The starting design was a 69-residue helical minibinder with no well-defined position on its target, mitochondrial ATP synthase subunit s from Romanomermis culicivorax. All structures and changes in binding were computed, not measured.

Target sequence: MGPDRACAEWVIRCGGSIRWSRSDELSKEFKSICNKIPGKDYLTAIEATDACVNANGMKHLQNVGKLEYLKFDRCFELNNKALQYLSIAKDSLKQVEIYSCLFSDAGLLHLKDLRKLRILKMGDLPNAVNIDETIEELKSCLPNCDVTYKKYENTLTRPTWMEQIFGRKT

Starting binder sequence: SNELIEALIEQLKAALKAGDFDRAAALLIRIFQEIREADGSLGATYREARDLLEEYVEESGKVVDIYNN

Predicted complex (target, then binder):
Amino acid sequence: MGPDRACAEWVIRCGGSIRWSRSDELSKEFKSICNKIPGKDYLTAIEATDACVNANGMKHLQNVGKLEYLKFDRCFELNNKALQYLSIAKDSLKQVEIYSCLFSDAGLLHLKDLRKLRILKMGDLPNAVNIDETIEELKSCLPNCDVTYKKYENTLTRPTWMEQIFGRKT
Amino acid sequence: SNELIEALIEQLKAALKAGDFDRAAALLIRIFQEIREADGSLGATYREARDLLEEYVEESGKVVDIYNN
């Protein structure tokens, strides 16, 4: 089993979605792995929404050499170390999106190591208490990256318990 | 293990149905601790536990701290 298939299995087991190099679609299904050929089919995207991905599991990115897109959304098992591990994919990652997670400013600053990153979209990060300063630092370190922070005043789909968790930290 | 977590989830469902919110809160804390300590991925089970936490908050109006920040 090549690294791309092993990583895809890990993501799907955690409840996330993946995209293969010869597909336009994200998949949550293990069946999508069975017919993939190591060295011909490559993992190009990971979308972890409401998934139990954690920092130790980010080591699965090792030798996943064509990963271009990564999204974390409402992944509360991730800590700052997970963002440090993203450097494993620094040669391929072009777009990263991070929403409604518990990273602090110190964690987010690890993203400055992603020198090839073209797009960084963030939003709803309550533990990043100095987010404006962090955004400016990231823009300074990544001058070819479009760094944005979406302030979503009308996040009507967020569950009440998540508001209580996020709203308590300043 | 998955079997322990699944048994705890069934107990949680019963506590919520009975309106036993103190027991439900204790079960939620235990379930998320077990998920964090599991060696394997538990994606479907994790999503089910998240849905039940949401139900707990909605029905009880209370907070349970399962995420130490």

Residues below belong to the binder unless assigned to the target.

## Candidate 1

The mutations were L to A at loop position 42 and E to A at position 54 in helix 3, neither site having assignable contacts. In this variant, predicted recognition of the target was poorer than in the parent sequence. Shortening both side chains revealed no interface to explain the loss.

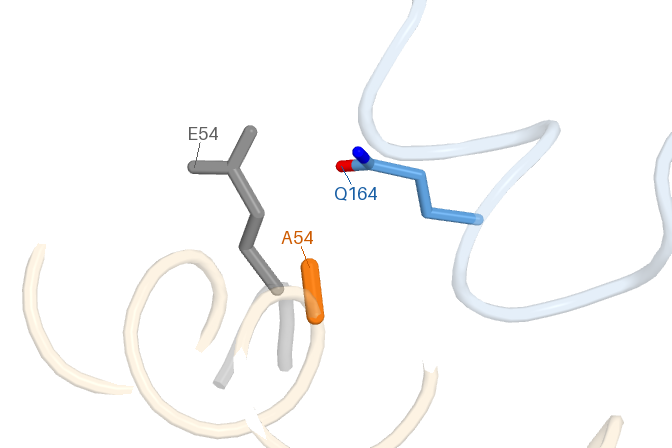
E to A at position 54 (old side chain gray, new orange), with target Q164 in blue and the old binder overlaid on the new pose. Throughout, dashed lines are the polar contacts of just the one model drawn; a bond that most other predictions lack is treated as absent in the text.

## Candidate 2

R to L at position 36 in helix 2 accompanied E to Q at position 54, replacing two charged residues without known partners. With these in place, predicted binding fell. The placement stayed uncertain, and so did the cause.

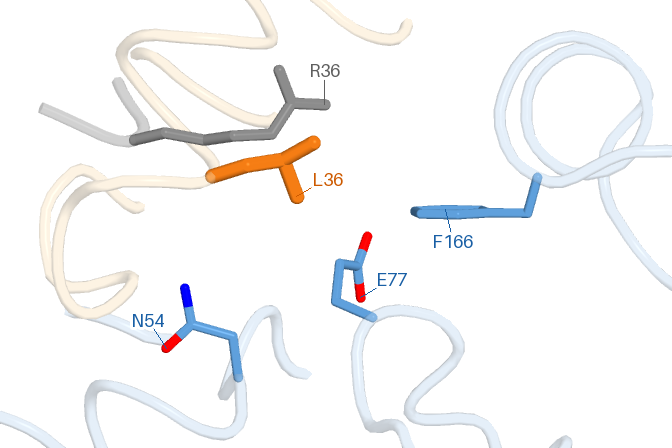
R to L at position 36, with target N54, E77 and F166.

## Candidate 3

Helix 3, its contacts undefined, received R to P at position 50 and L to F at position 53. The binder ended up with weaker predicted binding. No reliable arrangement emerged, and proline may have disrupted the helix.

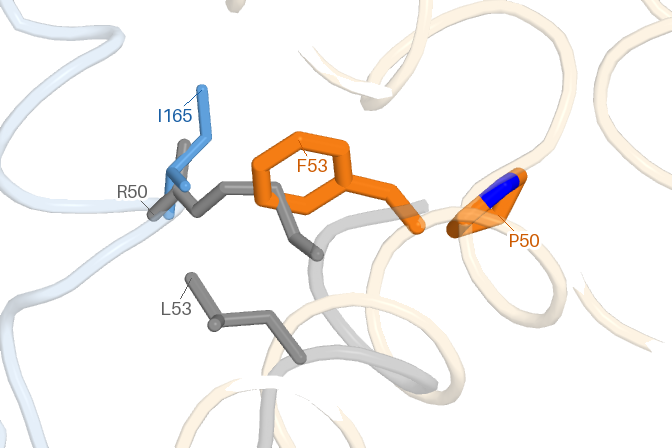
R to P at position 50 and L to F at position 53, with target I165 and the old binder overlaid on the new pose.

## Candidate 4

R to E at position 50 and E to R at position 54 swapped two charges with no established partners. The computed verdict on binding was unfavorable. No dependable contacts accounted for this, and the starting design remained the parent sequence.

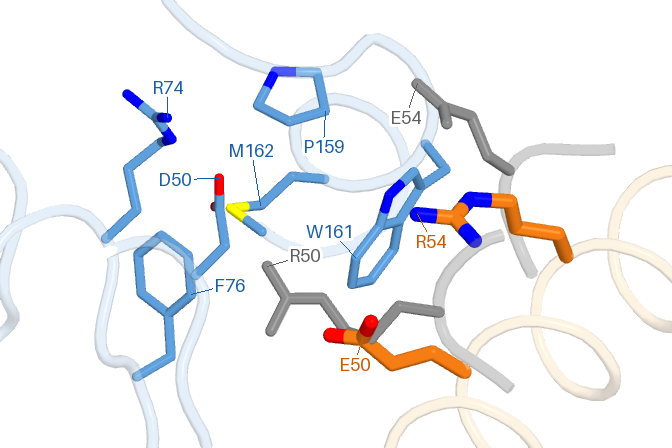
R to E at position 50 and E to R at position 54, with target residues including D50, R74 and W161.

## Candidate 5

G to W at loop position 40 joined E to K at position 54, both sites lacking defined contacts. Predicted recognition improved, and both mutations were carried forward. The binder now had a definite placement, with W40 against target C52 and E77, and K54 against target W161. The large indole plausibly supplied an anchor that glycine could not, although neither mutation was tested alone.

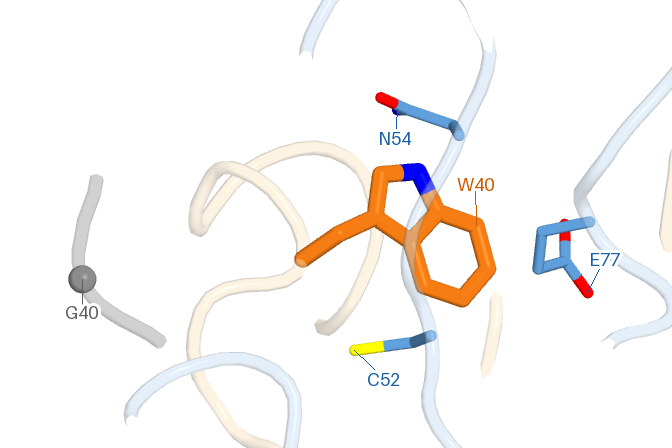
G to W at position 40, with target C52, N54 and E77 and the old binder overlaid on the new pose.

## Candidate 6

The mutations were L to Q at position 42 and Y to W at loop position 67. L42 had grazed target R13 and C52, while Y67 had hydrogen-bonded to target E77 and rested against target F166. With both in place, modelled binding fell. The placement became uncertain, perhaps because tryptophan lacked the tyrosine hydroxyl suited to that carboxylate.

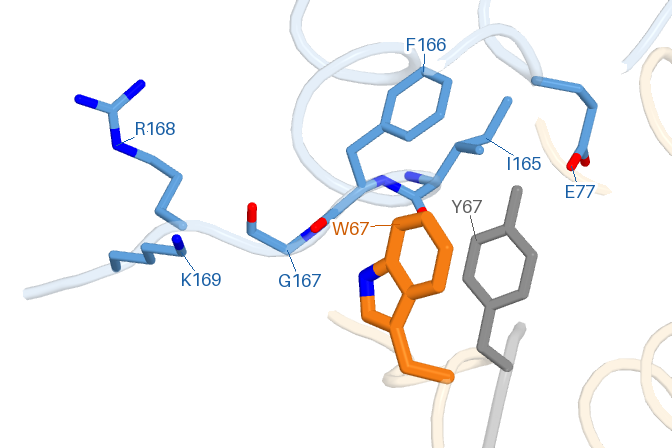
Y to W at position 67, with target residues including E77, I165 and F166.

## Candidate 7

R to I at position 50 came with N to D at terminal position 69. R50 had formed a salt bridge with target D50, touched target F76 and F166, and hydrogen-bonded to the backbone of target R74 despite their like charges. N69 had no steady partner. The binder ended up worse in predicted binding. It no longer sat in a defined way, possibly because isoleucine could replace neither polar interaction.

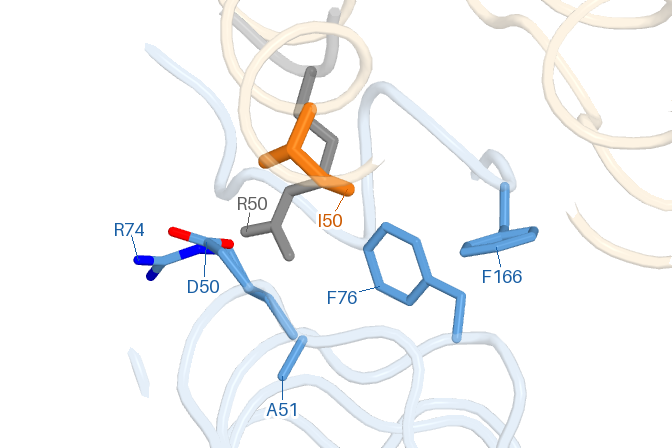
R to I at position 50, with target residues including D50, R74 and F76.

## Candidate 8

L to I at position 42, a site of light contact, accompanied R to W at position 47 in helix 3. R47 had hydrogen-bonded to the target backbone at G15 and T49, near the like charge of target K28. The predicted effect on binding was strongly unfavorable. No reliable interface remained, suggesting that arginine's hydrogen bonds mattered more than any repulsion relieved.

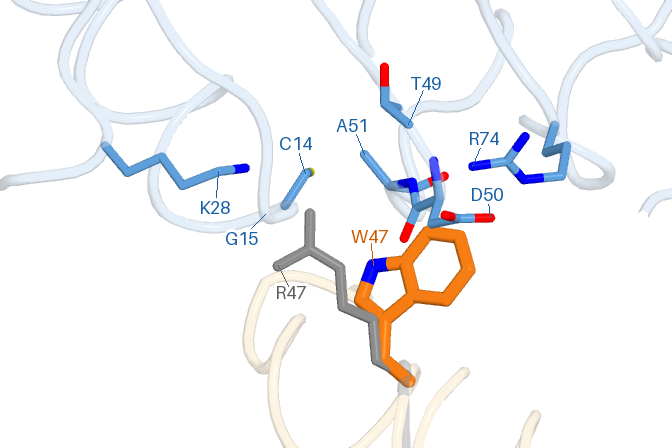
R to W at position 47, overlaid on the earlier pose, with target residues including G15, K28 and T49.

## Candidate 9

R to Q at position 47 and Y to R at position 67 replaced residues hydrogen-bonded to the target backbone and target E77, respectively. Predicted recognition was far poorer than in the parent sequence. The binder's position was unresolved. Both replacements could donate hydrogen bonds, so reach and shape probably mattered too.

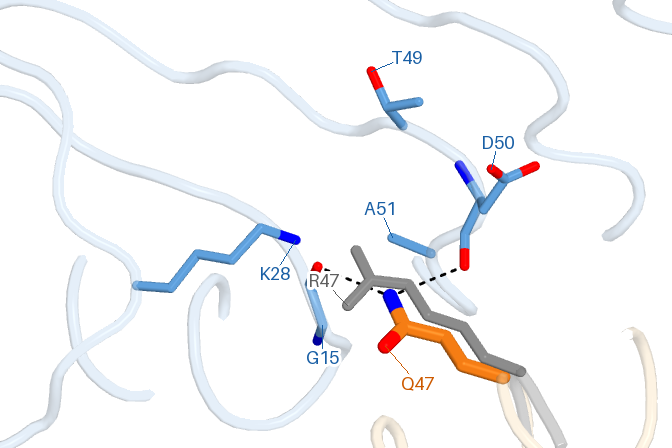
R to Q at position 47, with target residues including G15, K28 and T49.

## Candidate 10

S to V at loop position 41 was paired with a reversion, K to E at position 54. S41 had lain against target R13, and K54 against target W161. With these mutations, predicted binding rose, and both were kept.

The binder shifted, with V41 brushing target R13, C14 and C52. E54 met target P159 and T160, hydrogen-bonding to the target's T160 side chain and T160 and W161 backbone. W40 moved from target C52 and E77 to target R13, while I35 reached target E77 and the A38 backbone bonded to target N54. Glutamate's ability to accept hydrogen bonds may have suited this arrangement, though its contribution was not isolated.

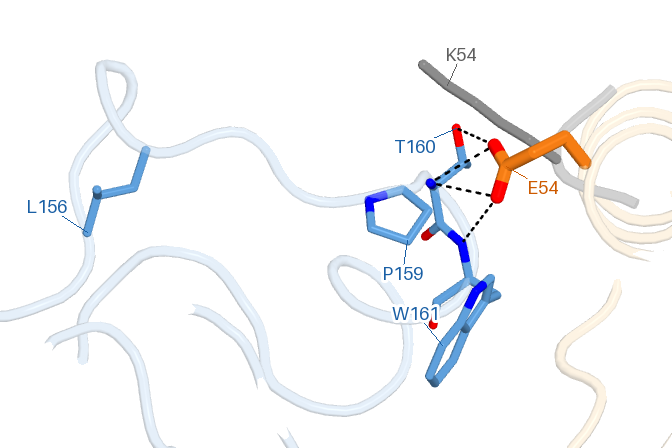
K to E at position 54, with target L156, P159, T160 and W161.

## Candidate 11

V to S at position 41 and L to M at position 42 altered two residues lightly touching the target around R13 and C52. The binder ended up with far weaker predicted binding. It lost its defined placement, which such slight contacts hardly explained; loop conformation may have been involved.

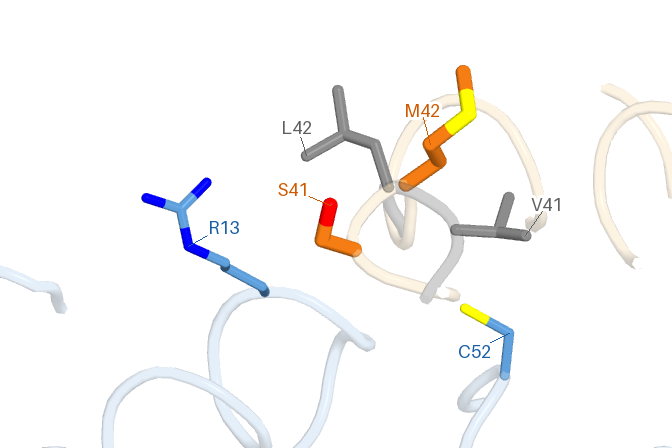
V to S at position 41 and L to M at position 42, with target R13 and C52.

## Candidate 12

The single mutation was G to Y at position 43 in helix 3, where glycine had shared a backbone-to-backbone hydrogen bond with target R13. The computed verdict was strongly favorable, and this became the parent sequence.

Y43 kept that bond and added packing against target C14 and G15, probably covering surface that glycine had left open. The I35 backbone gained a hydrogen bond to target N54, as did the E37 and A38 backbones to target N56, suggesting better seating overall despite some lost contacts at Y46 and R50.

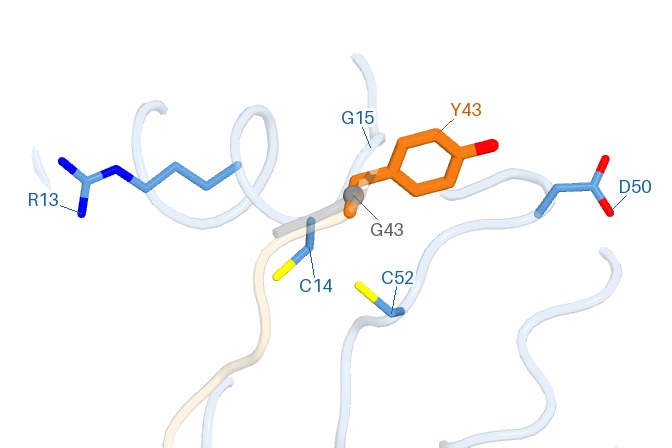
G to Y at position 43, with target residues including R13, C14 and G15.

## Candidate 13

The mutations were L to P at position 42 and L to Y at position 53. L42 had leaned on target R13, whereas L53 had no steady contact. Predicted recognition improved over the parent sequence, and both were retained.

P42 only skimmed target R13 and C52, but Y53 met target W161, W40 added target C14, and D65 reached target I165. Aromatic packing, a stiffer loop or both may have helped.

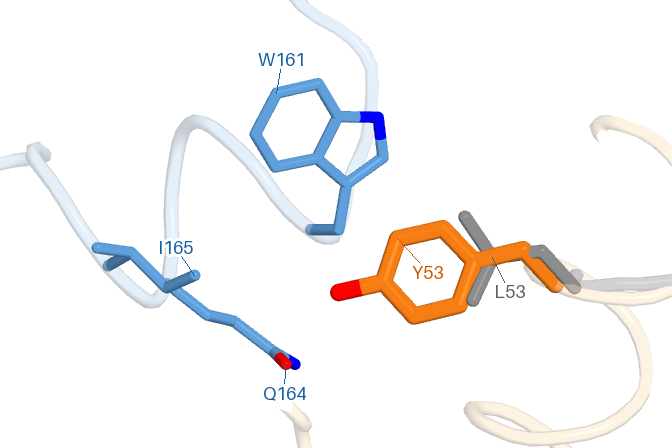
L to Y at position 53, with target W161, Q164 and I165.

## Candidate 14

Y to F at position 43 accompanied E to R at position 54. Y43 had covered target C14, G15 and C52, while E54 by then only grazed target P159, T160 and W161. With both in place, predicted binding stayed about level, and the parent sequence was kept.

F43 preserved the tyrosine's contacts. The binder shifted, R54 brushed target I165 and G167, and Y53 traded target W161 for F166. The weak engagement of position 54 may have made charge reversal tolerable.

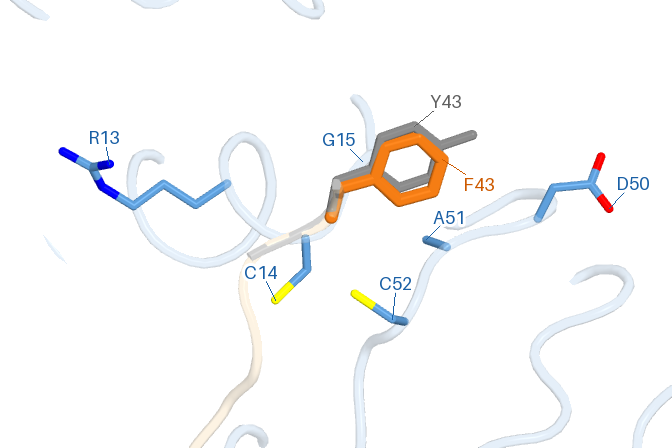
Y to F at position 43, with target residues including C14, G15 and C52.

## Candidate 15

E to I at position 37 in helix 2 joined Y to V at position 46 in helix 3. The E37 backbone had bonded to target N56, and Y46 had contacted target C52 and E77, hydrogen-bonding to the latter. The binder ended up far worse in predicted binding.

I37 kept the backbone bond and V46 the packing partners, but the hydrogen bond to target E77 vanished. F32 and R36 also lost that glutamate, including the R36 salt bridge. Disruption of this cluster likely outweighed new hydrogen bonds from R50 and E54.

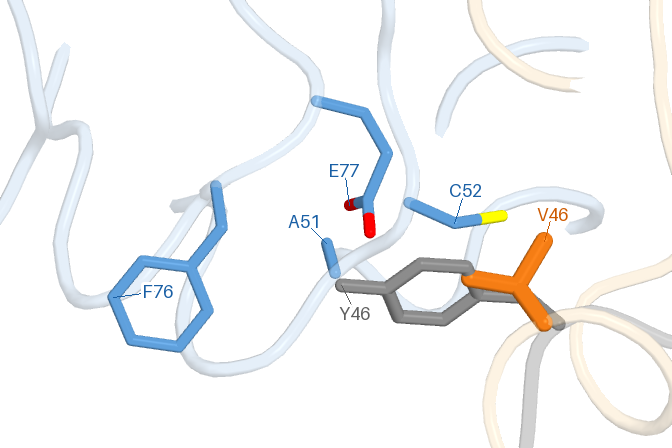
Y to V at position 46, with target A51, C52, F76 and E77.

## Candidate 16

Y to F at position 43 was tested alone, removing the hydroxyl from the ring lying on target C14, G15 and C52. The predicted effect on binding was roughly neutral, leaving the parent sequence unchanged. F43 retained that packing and the backbone bond to target R13, implying that the ring supplied the benefit.

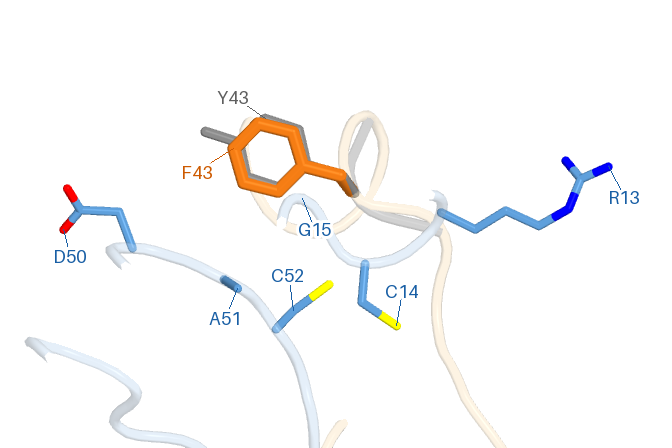
Y to F at position 43, with target residues including R13, C14 and G15.

## The best design and the target's preferences

Candidate 13 was best overall, with far better predicted binding than the start, from which it differed by W40, V41, P42, Y43 and Y53.

Final binder sequence: SNELIEALIEQLKAALKAGDFDRAAALLIRIFQEIREADWVPYATYREARDLYEEYVEESGKVVDIYNN

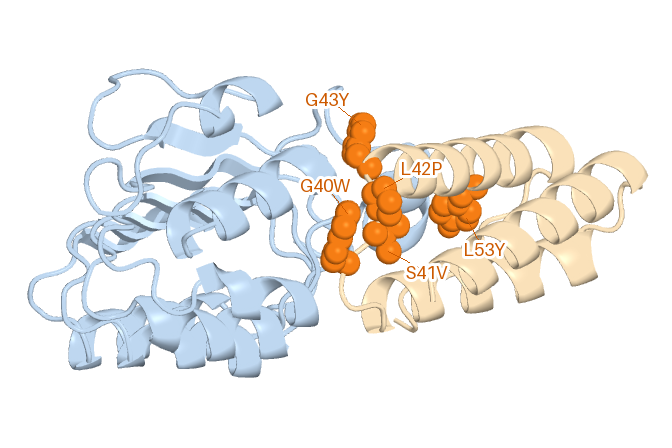
The final complex, with the target pale blue, the binder pale orange and side chains differing from the start as orange spheres.

The predictions favored aromatic side chains on three target patches. Around target R13 and C14, they favored W40 and either tyrosine or phenylalanine at position 43, linked by V41 and P42. At target E77, they favored hydrogen-bonding tyrosines at positions 46 and 67, supported by positively charged R36 and nonpolar F32 and I35. At target W161, they favored packing by Y53 and Y67 alongside V63. The backbone at positions 35 and 37 to 39 added hydrogen bonds to target N54, N56 and G57, while position 54 showed no consistent charge preference.

The predictions disfavored variants that replaced Y46 or Y67, combined S41 with M42, or removed R47 or R50 from the earlier interface. Each warning came from paired mutations, so the cost of any single replacement remained an inference.